Our starting design is a 70-residue minibinder, modelled against a DUF86 domain-containing protein from Micrococcaceae.

Here is the target: MNHTPDGAAGGHFAHRKRQESTFSLAEAPPERILTLLEAMEQRLDWAREIVAEGEEAFNRPANWRSRESLKSISMDLNTAADRFPERVREQYPDIPWRALRGLRNILAHDYTSTRYDILWNTAKRDLPRVRSQLAALRADIEGQPTGRDD

And here is the binder: SNFFDEFFDDEYFSKEDIKTADGQFFRNMMIDFARAMIRELEAEGKENSDDEEGRRLYAQLKAKLAELLA

The two are predicted to dock like this:
């Protein structure tokens, strides 16, 4: 119903202001979508921390924990992205849902050192934008404007 | 089967997708993968070896990387 036929107006048909029927963006329960968002945001924040340590630190042999953490973070991002309802994914095409769901292909291939290099570059180059786009999705679910005089 | 075909399957990347968030993400991953594979094959001496499959994979990766960077 509330589609971007008026997409020239910045995509606000992706969300109605806290009204019940267009909160059907959350025909999956809103609590479930917020739980998925929290899981992704936390992993993205952890990935940012690993990237902030630097590539040399990440690749240091003794720092295997950061490499395994980024691998686990990537799998968790894949899982959470796959669990979003398709209708939500279709309404937020600026979030790279298919690419996030495709992270498992990198994790499944037998290219151990290449795998960590790809995951590092992905976390540094691509995941910050994902983090930013998830904030927009959260704001739409929690209502606009986000400034509720808090 | 050929790892090149598995990873660079058009299911994950197409030219009409390059402007989308998924397409940009996939392009970056494909560039990184191609570069890493090329480095590994070079370290193993595969570009000039008598391993025809290795030479073929190396050539395919070089061509794909050039395409992705264009």
């Amino acid at each position: 119903m509330n589609h971007t036929p008026d997409g020239a107006a910045g995509g606000h048909f992706a969300h109605r202001k806290r009204q019940e029927s267009t909160f059907s963006l959350a025909e999956a329960p809103p609590e479930r979508i917020l739980t998925l968002l929290e899981a992704m945001e936390q992993r993205l924040d952890w990935a940012r921390e690993i990237v902030a340590e630097g590539e040399e630190a990440f690749n240091r042999p003794a720092n295997w924990r950061s490499r395994e953490s980024l691998k686990s973070i990537s799998m968790d991002l894949n899982t959470a992205a796959d669990r979003f309802p398709e209708r939500v994914r279709e309404q937020y095409p600026d979030i790279p849902w298919r690419a996030l769901r495709g992270l498992r292909n990198i994790l499944a291939h037998d290219y151990t050192s290449t795998r960590y290099d790809i995951l590092w570059n992905t976390a540094k180059r691509d995941l910050p934008r994902v983090r930013s786009q998830l904030a927009a999705l959260r704001a739409d679910i929690e209502g606009q404007p986000t400034g509720r005089d808090d | 089967s050929n790892f090149f075909d598995e990873f660079f399957d058009d299911e994950y990347f197409s030219k009409e997708d390059i402007k989308t968030a998924d397409g940009q993400f996939f392009r970056n991953m494909m560039i990184d993968f191609a570069r890493a594979m090329i480095r590994e094959l070079e370290a193993e001496g595969k570009e000039n070896s008598d391993d025809e499959e290795g030479r073929r994979l190396y050539a395919q990766l070089k061509a794909k990387l050039a395409e992705l960077l264009a």

Residues numbered up to 70 will always be the binder's, and higher numbers the target's. The binder's second helix makes most of the interface. At one end, D22 hydrogen-bonds to the backbone of W97, R98 and A99, while F25 lies in a largely nonpolar patch. Farther along, F33 rests against T114 and I118, and D32 and R39 form salt bridges with R125 and D117. The first helix and the following loop reach N105, I106 and R98.

Every structure here, and every verdict on whether a swap helps, harms or preserves binding, comes from computation rather than measurement. Each trial modifies the working design, meaning the best one so far.

## Trial 1: D9P/D32S

D9, in the loop, has no lasting target contact, while D32 touches N121 and pairs with R125. The swaps are computed to be favorable, and we keep both. P9 now meets N105, and S32 lies against I118 and N121, without the salt bridge. Proline may steady the loop, or serine may fit better beside I118.

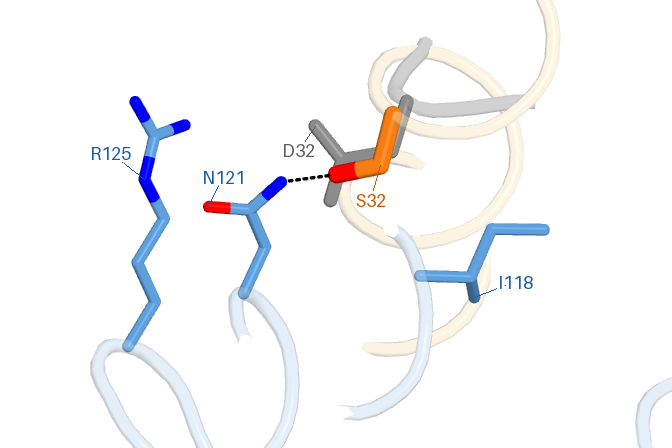
D32S near I118, N121 and R125, with the old side chain gray, the new one orange and target residues blue. Throughout, dashed lines are the polar contacts of just the one model drawn; the text follows the consensus of the predictions, so the two can differ.

## Trial 2: D22W/M37W

D22 holds the target backbone from W97 to A99, and M37 touches Y111 and T114. This pair is computed to be strongly unfavorable, so we leave it behind. The variant cannot be placed reliably on the target. A plausible reason is that bulky tryptophan cannot accept the hydrogen bonds that aspartate does.

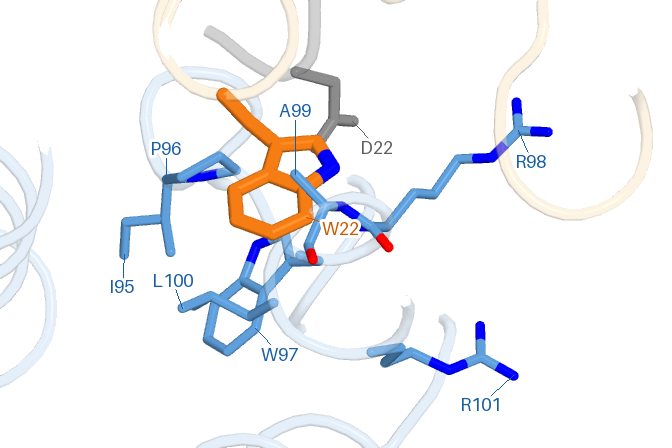
D22W laid onto the working design's pose, beside target residues I95 through R101.

## Trial 3: F7W/A36S

F7 currently leans on H109 and Y111, and A36 on T114 and D117. The result is computed to be favorable and becomes the working design. W7 spans I106, H109, T114 and I118, while S36 adds hydrogen bonds to T114 and D117. Both the broader ring and the small hydroxyl could be helping.

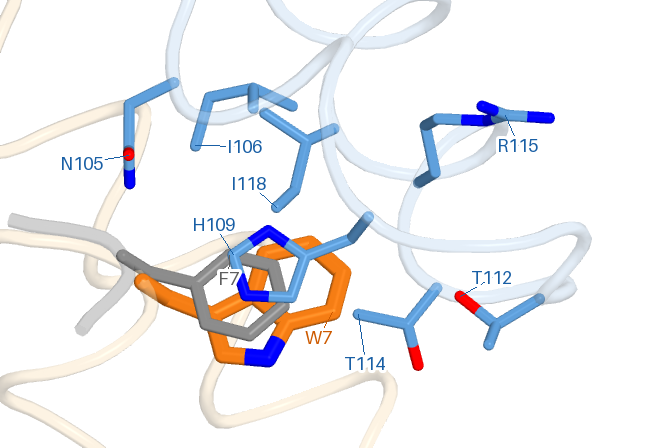
F7W among target residues including I106, H109, T114 and I118.

## Trial 4: W7F/S32D

Now two starting residues return, replacing W7, which reaches from I106 to I118, and S32, beside I118 and N121. The combination is computed to be unfavorable and is dropped. F7 loses I106, T114 and I118, while D32 regains R125. Apparently that salt bridge does not make up for what is given away.

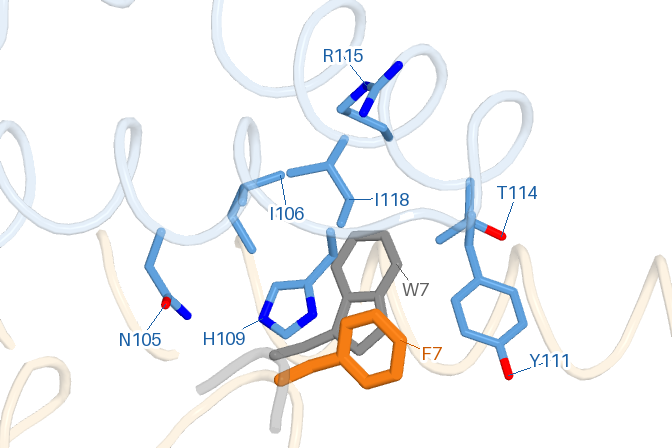
W7F with target residues including I106, H109, Y111, T114 and I118.

## Trial 5: E16D/M29F

E16, in the loop, grazes R98, and M29, on the second helix, sits against I106 and I118. Computed to be very unfavorable, these swaps go no further. D16 makes no stable contact. F29 adds L103, but W7 loses T114 and I118, suggesting that the rigid new ring disturbs the tryptophan's fit.

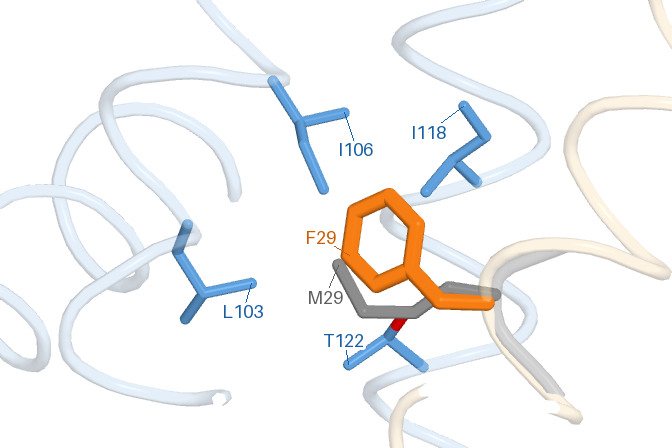
M29F beside the target's L103, I106, I118 and T122.

## Trial 6: D22L/N28H

Both original residues make hydrogen bonds, D22 to the target backbone and N28 to D126. Replacing them is computed to be highly unfavorable, and the working design stands. Again, no trustworthy bound arrangement emerges. Leucine is close to aspartate in size, which hints that the carboxylate itself matters, although histidine may share the blame.

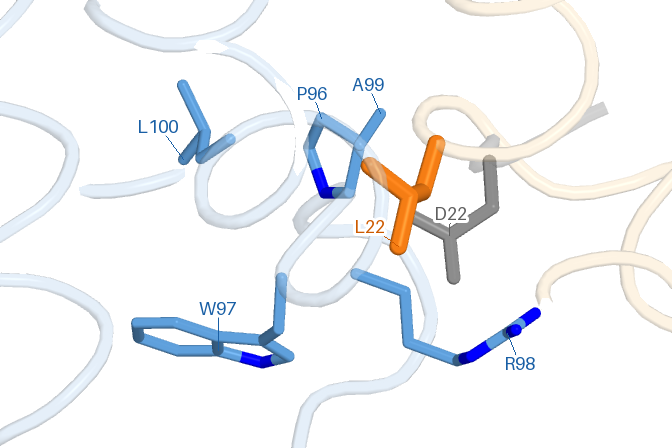
D22L superimposed on the working design's pose, near target residues P96 through L100.

## Trial 7: W7T/F25W

W7 covers I106, H109, T114 and I118, while F25 contacts P96, A99, L100, T122, D126 and L127. The change is computed to be strongly unfavorable, and we keep neither swap. W25 extends to L103 and V130, but T7 retains only H109 and a backbone hydrogen bond to N105. Lost packing at 7, crowding at 25, or both could be responsible.

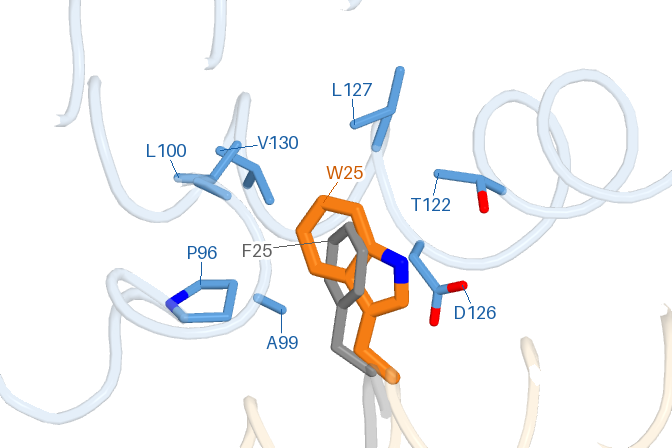
F25W in the target patch around P96, A99, L100, L127 and V130.

## Trial 8: S32G/F33V

These helix neighbors share I118, with S32 also touching N121 and F33 touching T114. Shrinking both is computed to be unfavorable, so they stay as they were. G32 only brushes I118, and V33 no longer reaches T114. Packing thins, and glycine and valine may also weaken the helix.

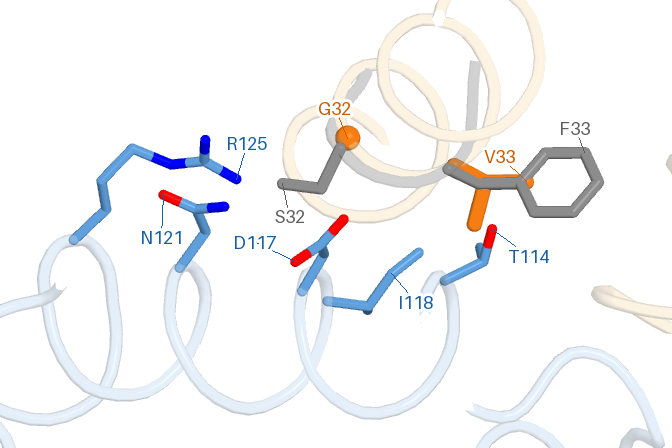
S32G and F33V facing the target's T114, D117, I118, N121 and R125.

## Trial 9: F8Y/F33V

In the loop, F8 rests on I106, while F33 again starts against T114 and I118. This pairing is computed to be very unfavorable and is discarded. Y8 merely skims N105 and I106, V33 loses T114, and P9 leaves N105. Since the previous trial also contains F33V, the added hydroxyl at 8 seems costlier than glycine at 32.

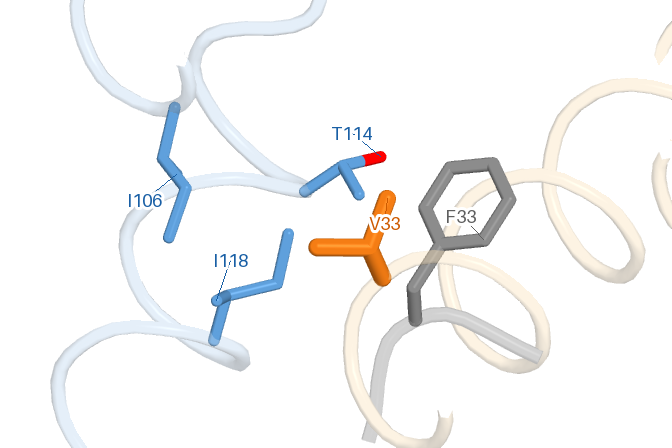
F33V near the target's I106, T114 and I118.

## Trial 10: F25M/F26I

F25 fills the patch around P96 and L100, and F26 lies on R98 and A99. Exchanging the two rings is computed to be favorable, and both swaps carry forward. M25 keeps P96, A99, L100 and D126 but releases T122 and L127, while I26 touches only A99. Those losses do not explain the gain, though flexible methionine might settle in with less strain.

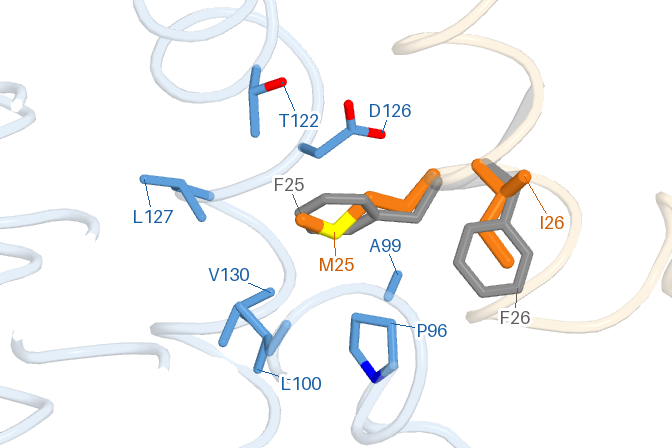
F25M and F26I with target residues including P96, A99, L100 and D126.

## Trial 11: W7Y/M25F

W7 now contacts I106, H109, Y111, T114, R115 and I118, and M25 occupies the P96 patch. The swaps are computed to be unfavorable, leaving the working design unchanged. F25 recovers T122 and L127, but Y7 packs against just H109 and Y111. Like phenylalanine, tyrosine seems unable to match tryptophan's reach toward I118.

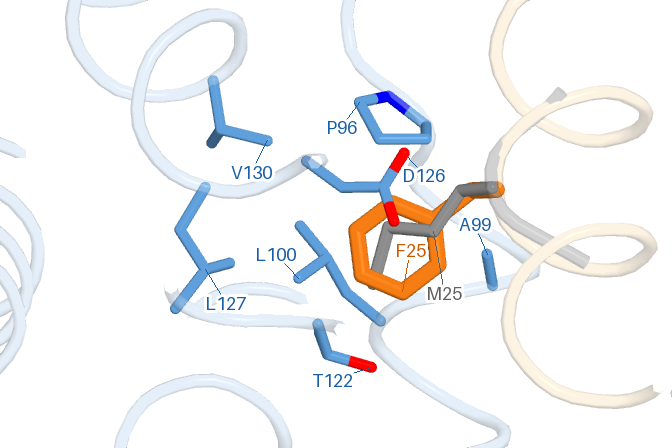
M25F among target residues including P96, L100, T122 and L127.

## Trial 12: P9S/S36N

P9 sits against N105, and S36 hydrogen-bonds to T114 and D117. Here the outcome is computed to be highly unfavorable, so neither swap stays. S9 lets go of the target, N36 loses the bond to T114, and E6 and W7 part from H109. A looser loop may be shifting the first helix.

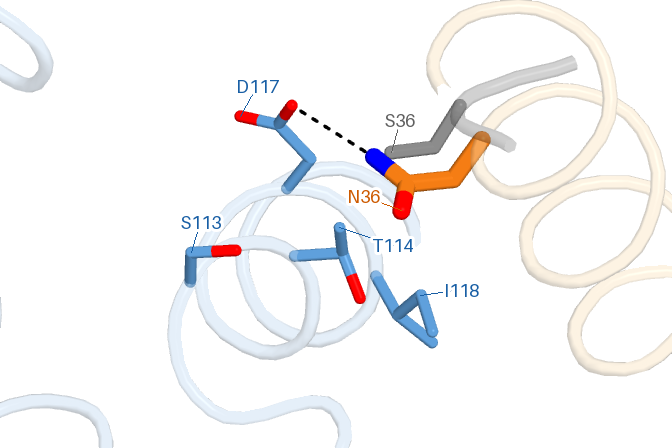
S36N beside the target's S113, T114, D117 and I118.

## Trial 13: I26L/S32D

I26 touches A99, while S32 touches I118 and N121. This variant is computed to be unfavorable and is set aside. L26 has no persistent contact, and although D32 pairs with R125, E16 loses its salt bridge to R98. Isoleucine's branching may suit A99 better, and aspartate at 32 may carry a cost of its own.

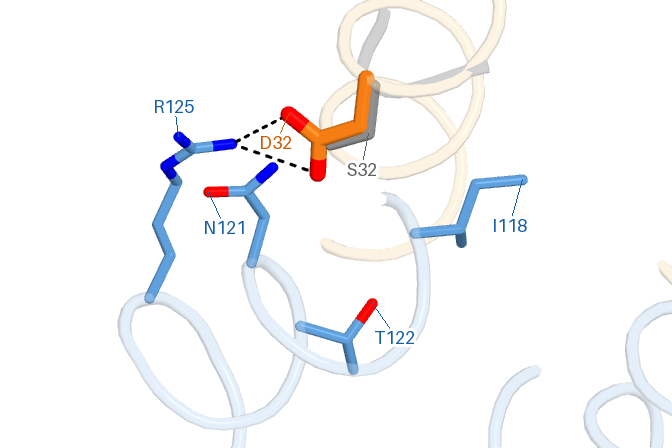
S32D with the target's I118, N121, T122 and R125.

## Trial 14: F13N/S36R

The loop's F13 covers G102, N105 and I106, and S36 bonds to T114 and D117. Together the swaps are computed to be strongly unfavorable, and we drop them. N13 falls out of contact. R36 forms a salt bridge with D117, but loses the T114 hydrogen bond and approaches the positive R115. Lost packing and charge repulsion are both plausible costs.

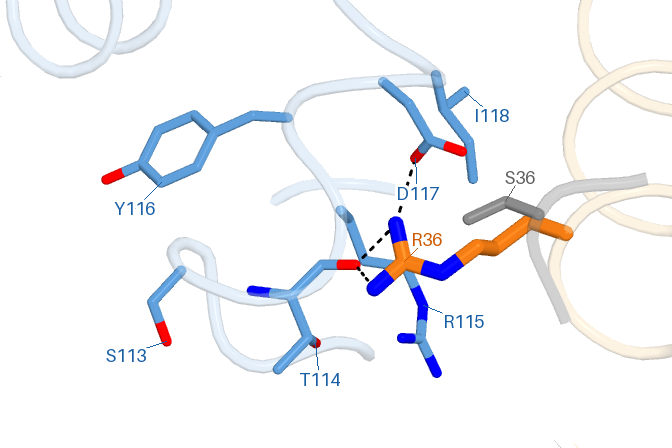
S36R alongside target residues S113 through I118.

## Trial 15: F3I/E16W

F3, in the first helix, has no regular partner on the target, whereas E16 pairs with R98. The change is computed to be favorable and enters the working design. I3 stays off the target and W16 only grazes R98, so their own contacts explain little. The benefit may be indirect, as Y12 gains R104 and S14 gains a backbone hydrogen bond to R98.

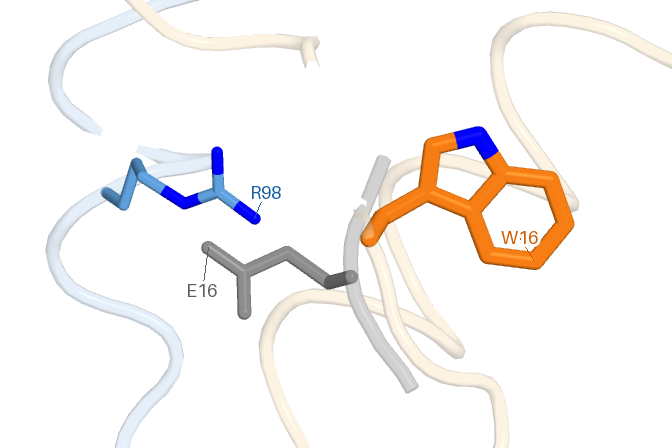
E16W next to the target's R98.

## Trial 16: I26S/R35K

I26 rests on A99, and R35 sits near the similarly charged R125. Computed to be very unfavorable, this pair is not retained. K35 has no sustained contact, S26 hardly reaches A99, and W7 loses T114 and I118. Any relief from repulsion is probably outweighed by poorer nonpolar packing.

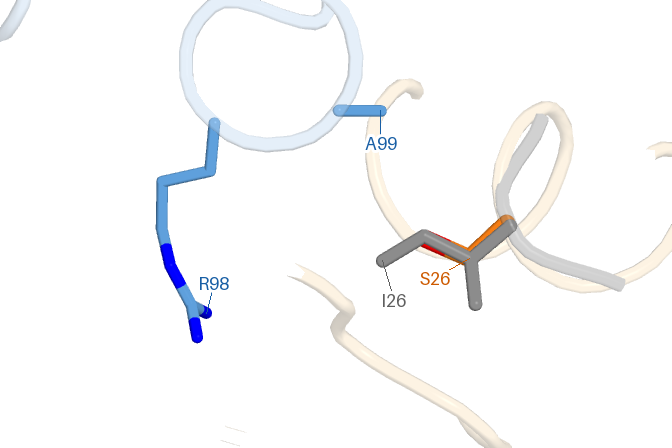
I26S beside the target's R98 and A99.

## Trial 17: F13Y/A21W

F13 now lies against G102 and N105, and little A21 against D94 and P96. Enlarging them is computed to be highly unfavorable, so we keep the originals. Y13 hydrogen-bonds to the G102 backbone but leaves N105, and W21 trades its former neighbors for R129. D22 also loses its bond to W97, suggesting that bulk displaces this end of the helix.

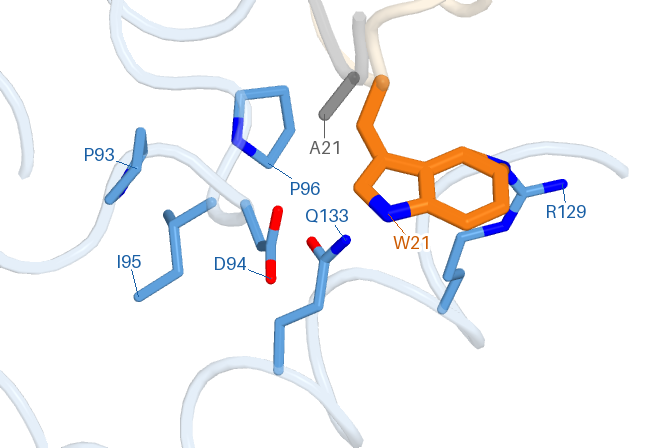
A21W near target residues P93 through P96, R129 and Q133.

## Trial 18: A21E/M37Q

A21 again starts against D94 and P96, and M37 touches T114. The pair is computed to be roughly neutral, and the working design remains. E21 keeps its neighbors and adds a salt bridge to R129, while Q37 hydrogen-bonds to T114. These bonds may only repay the cost of taking polar groups out of water.

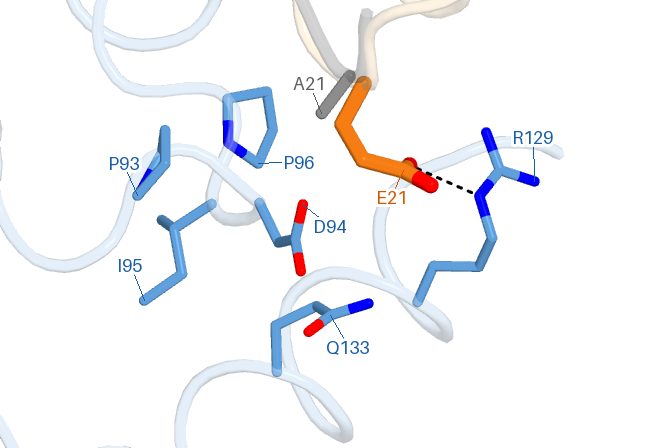
A21E near target residues P93 through P96, R129 and Q133.

## The design and its target

The best design overall comes from trial 15 and carries F3I/F7W/D9P/E16W/F25M/F26I/D32S/A36S. Relative to the start, that set is computed to be strongly favorable.

Its sequence is: SNIFDEWFPDEYFSKWDIKTADGQMIRNMMISFARSMIRELEAEGKENSDDEEGRRLYAQLKAKLAELLA

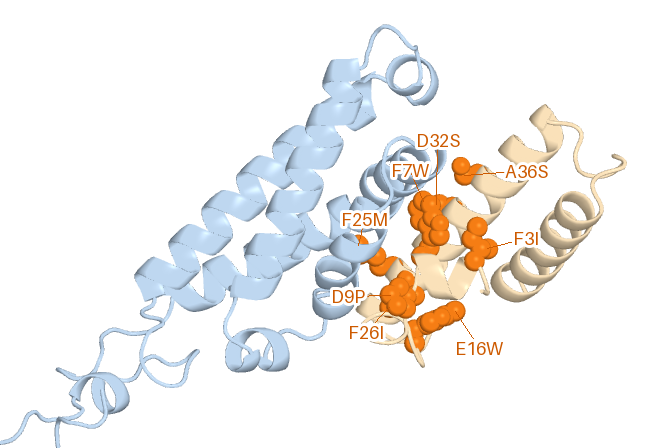
The whole final complex, with the target pale blue, the binder pale orange and side chains that differ from the start as orange spheres.

So what does this target want? Because the swaps come in pairs, preferences at single positions remain inferences. Along the binder's second helix, the predictions favor aspartate at 22 to meet the W97 to A99 backbone, methionine at 25 with isoleucine at 26 around A99, and methionine at 29 with phenylalanine at 33 over I118. They favor serine at 32 and at 36, where a short hydroxyl side chain reaches both T114 and D117. Alongside the helix, they favor tryptophan at 7 spanning I106 and I118, proline at 9, and phenylalanines at 8 and 13.

The predictions argue against large rings at 21, 22 and 29, longer side chains at 36, and trimming the nonpolar residues at 7, 26 and 33. They also give little reason to chase an extra salt bridge, favoring instead close nonpolar packing and hydrogen bonds from short side chains.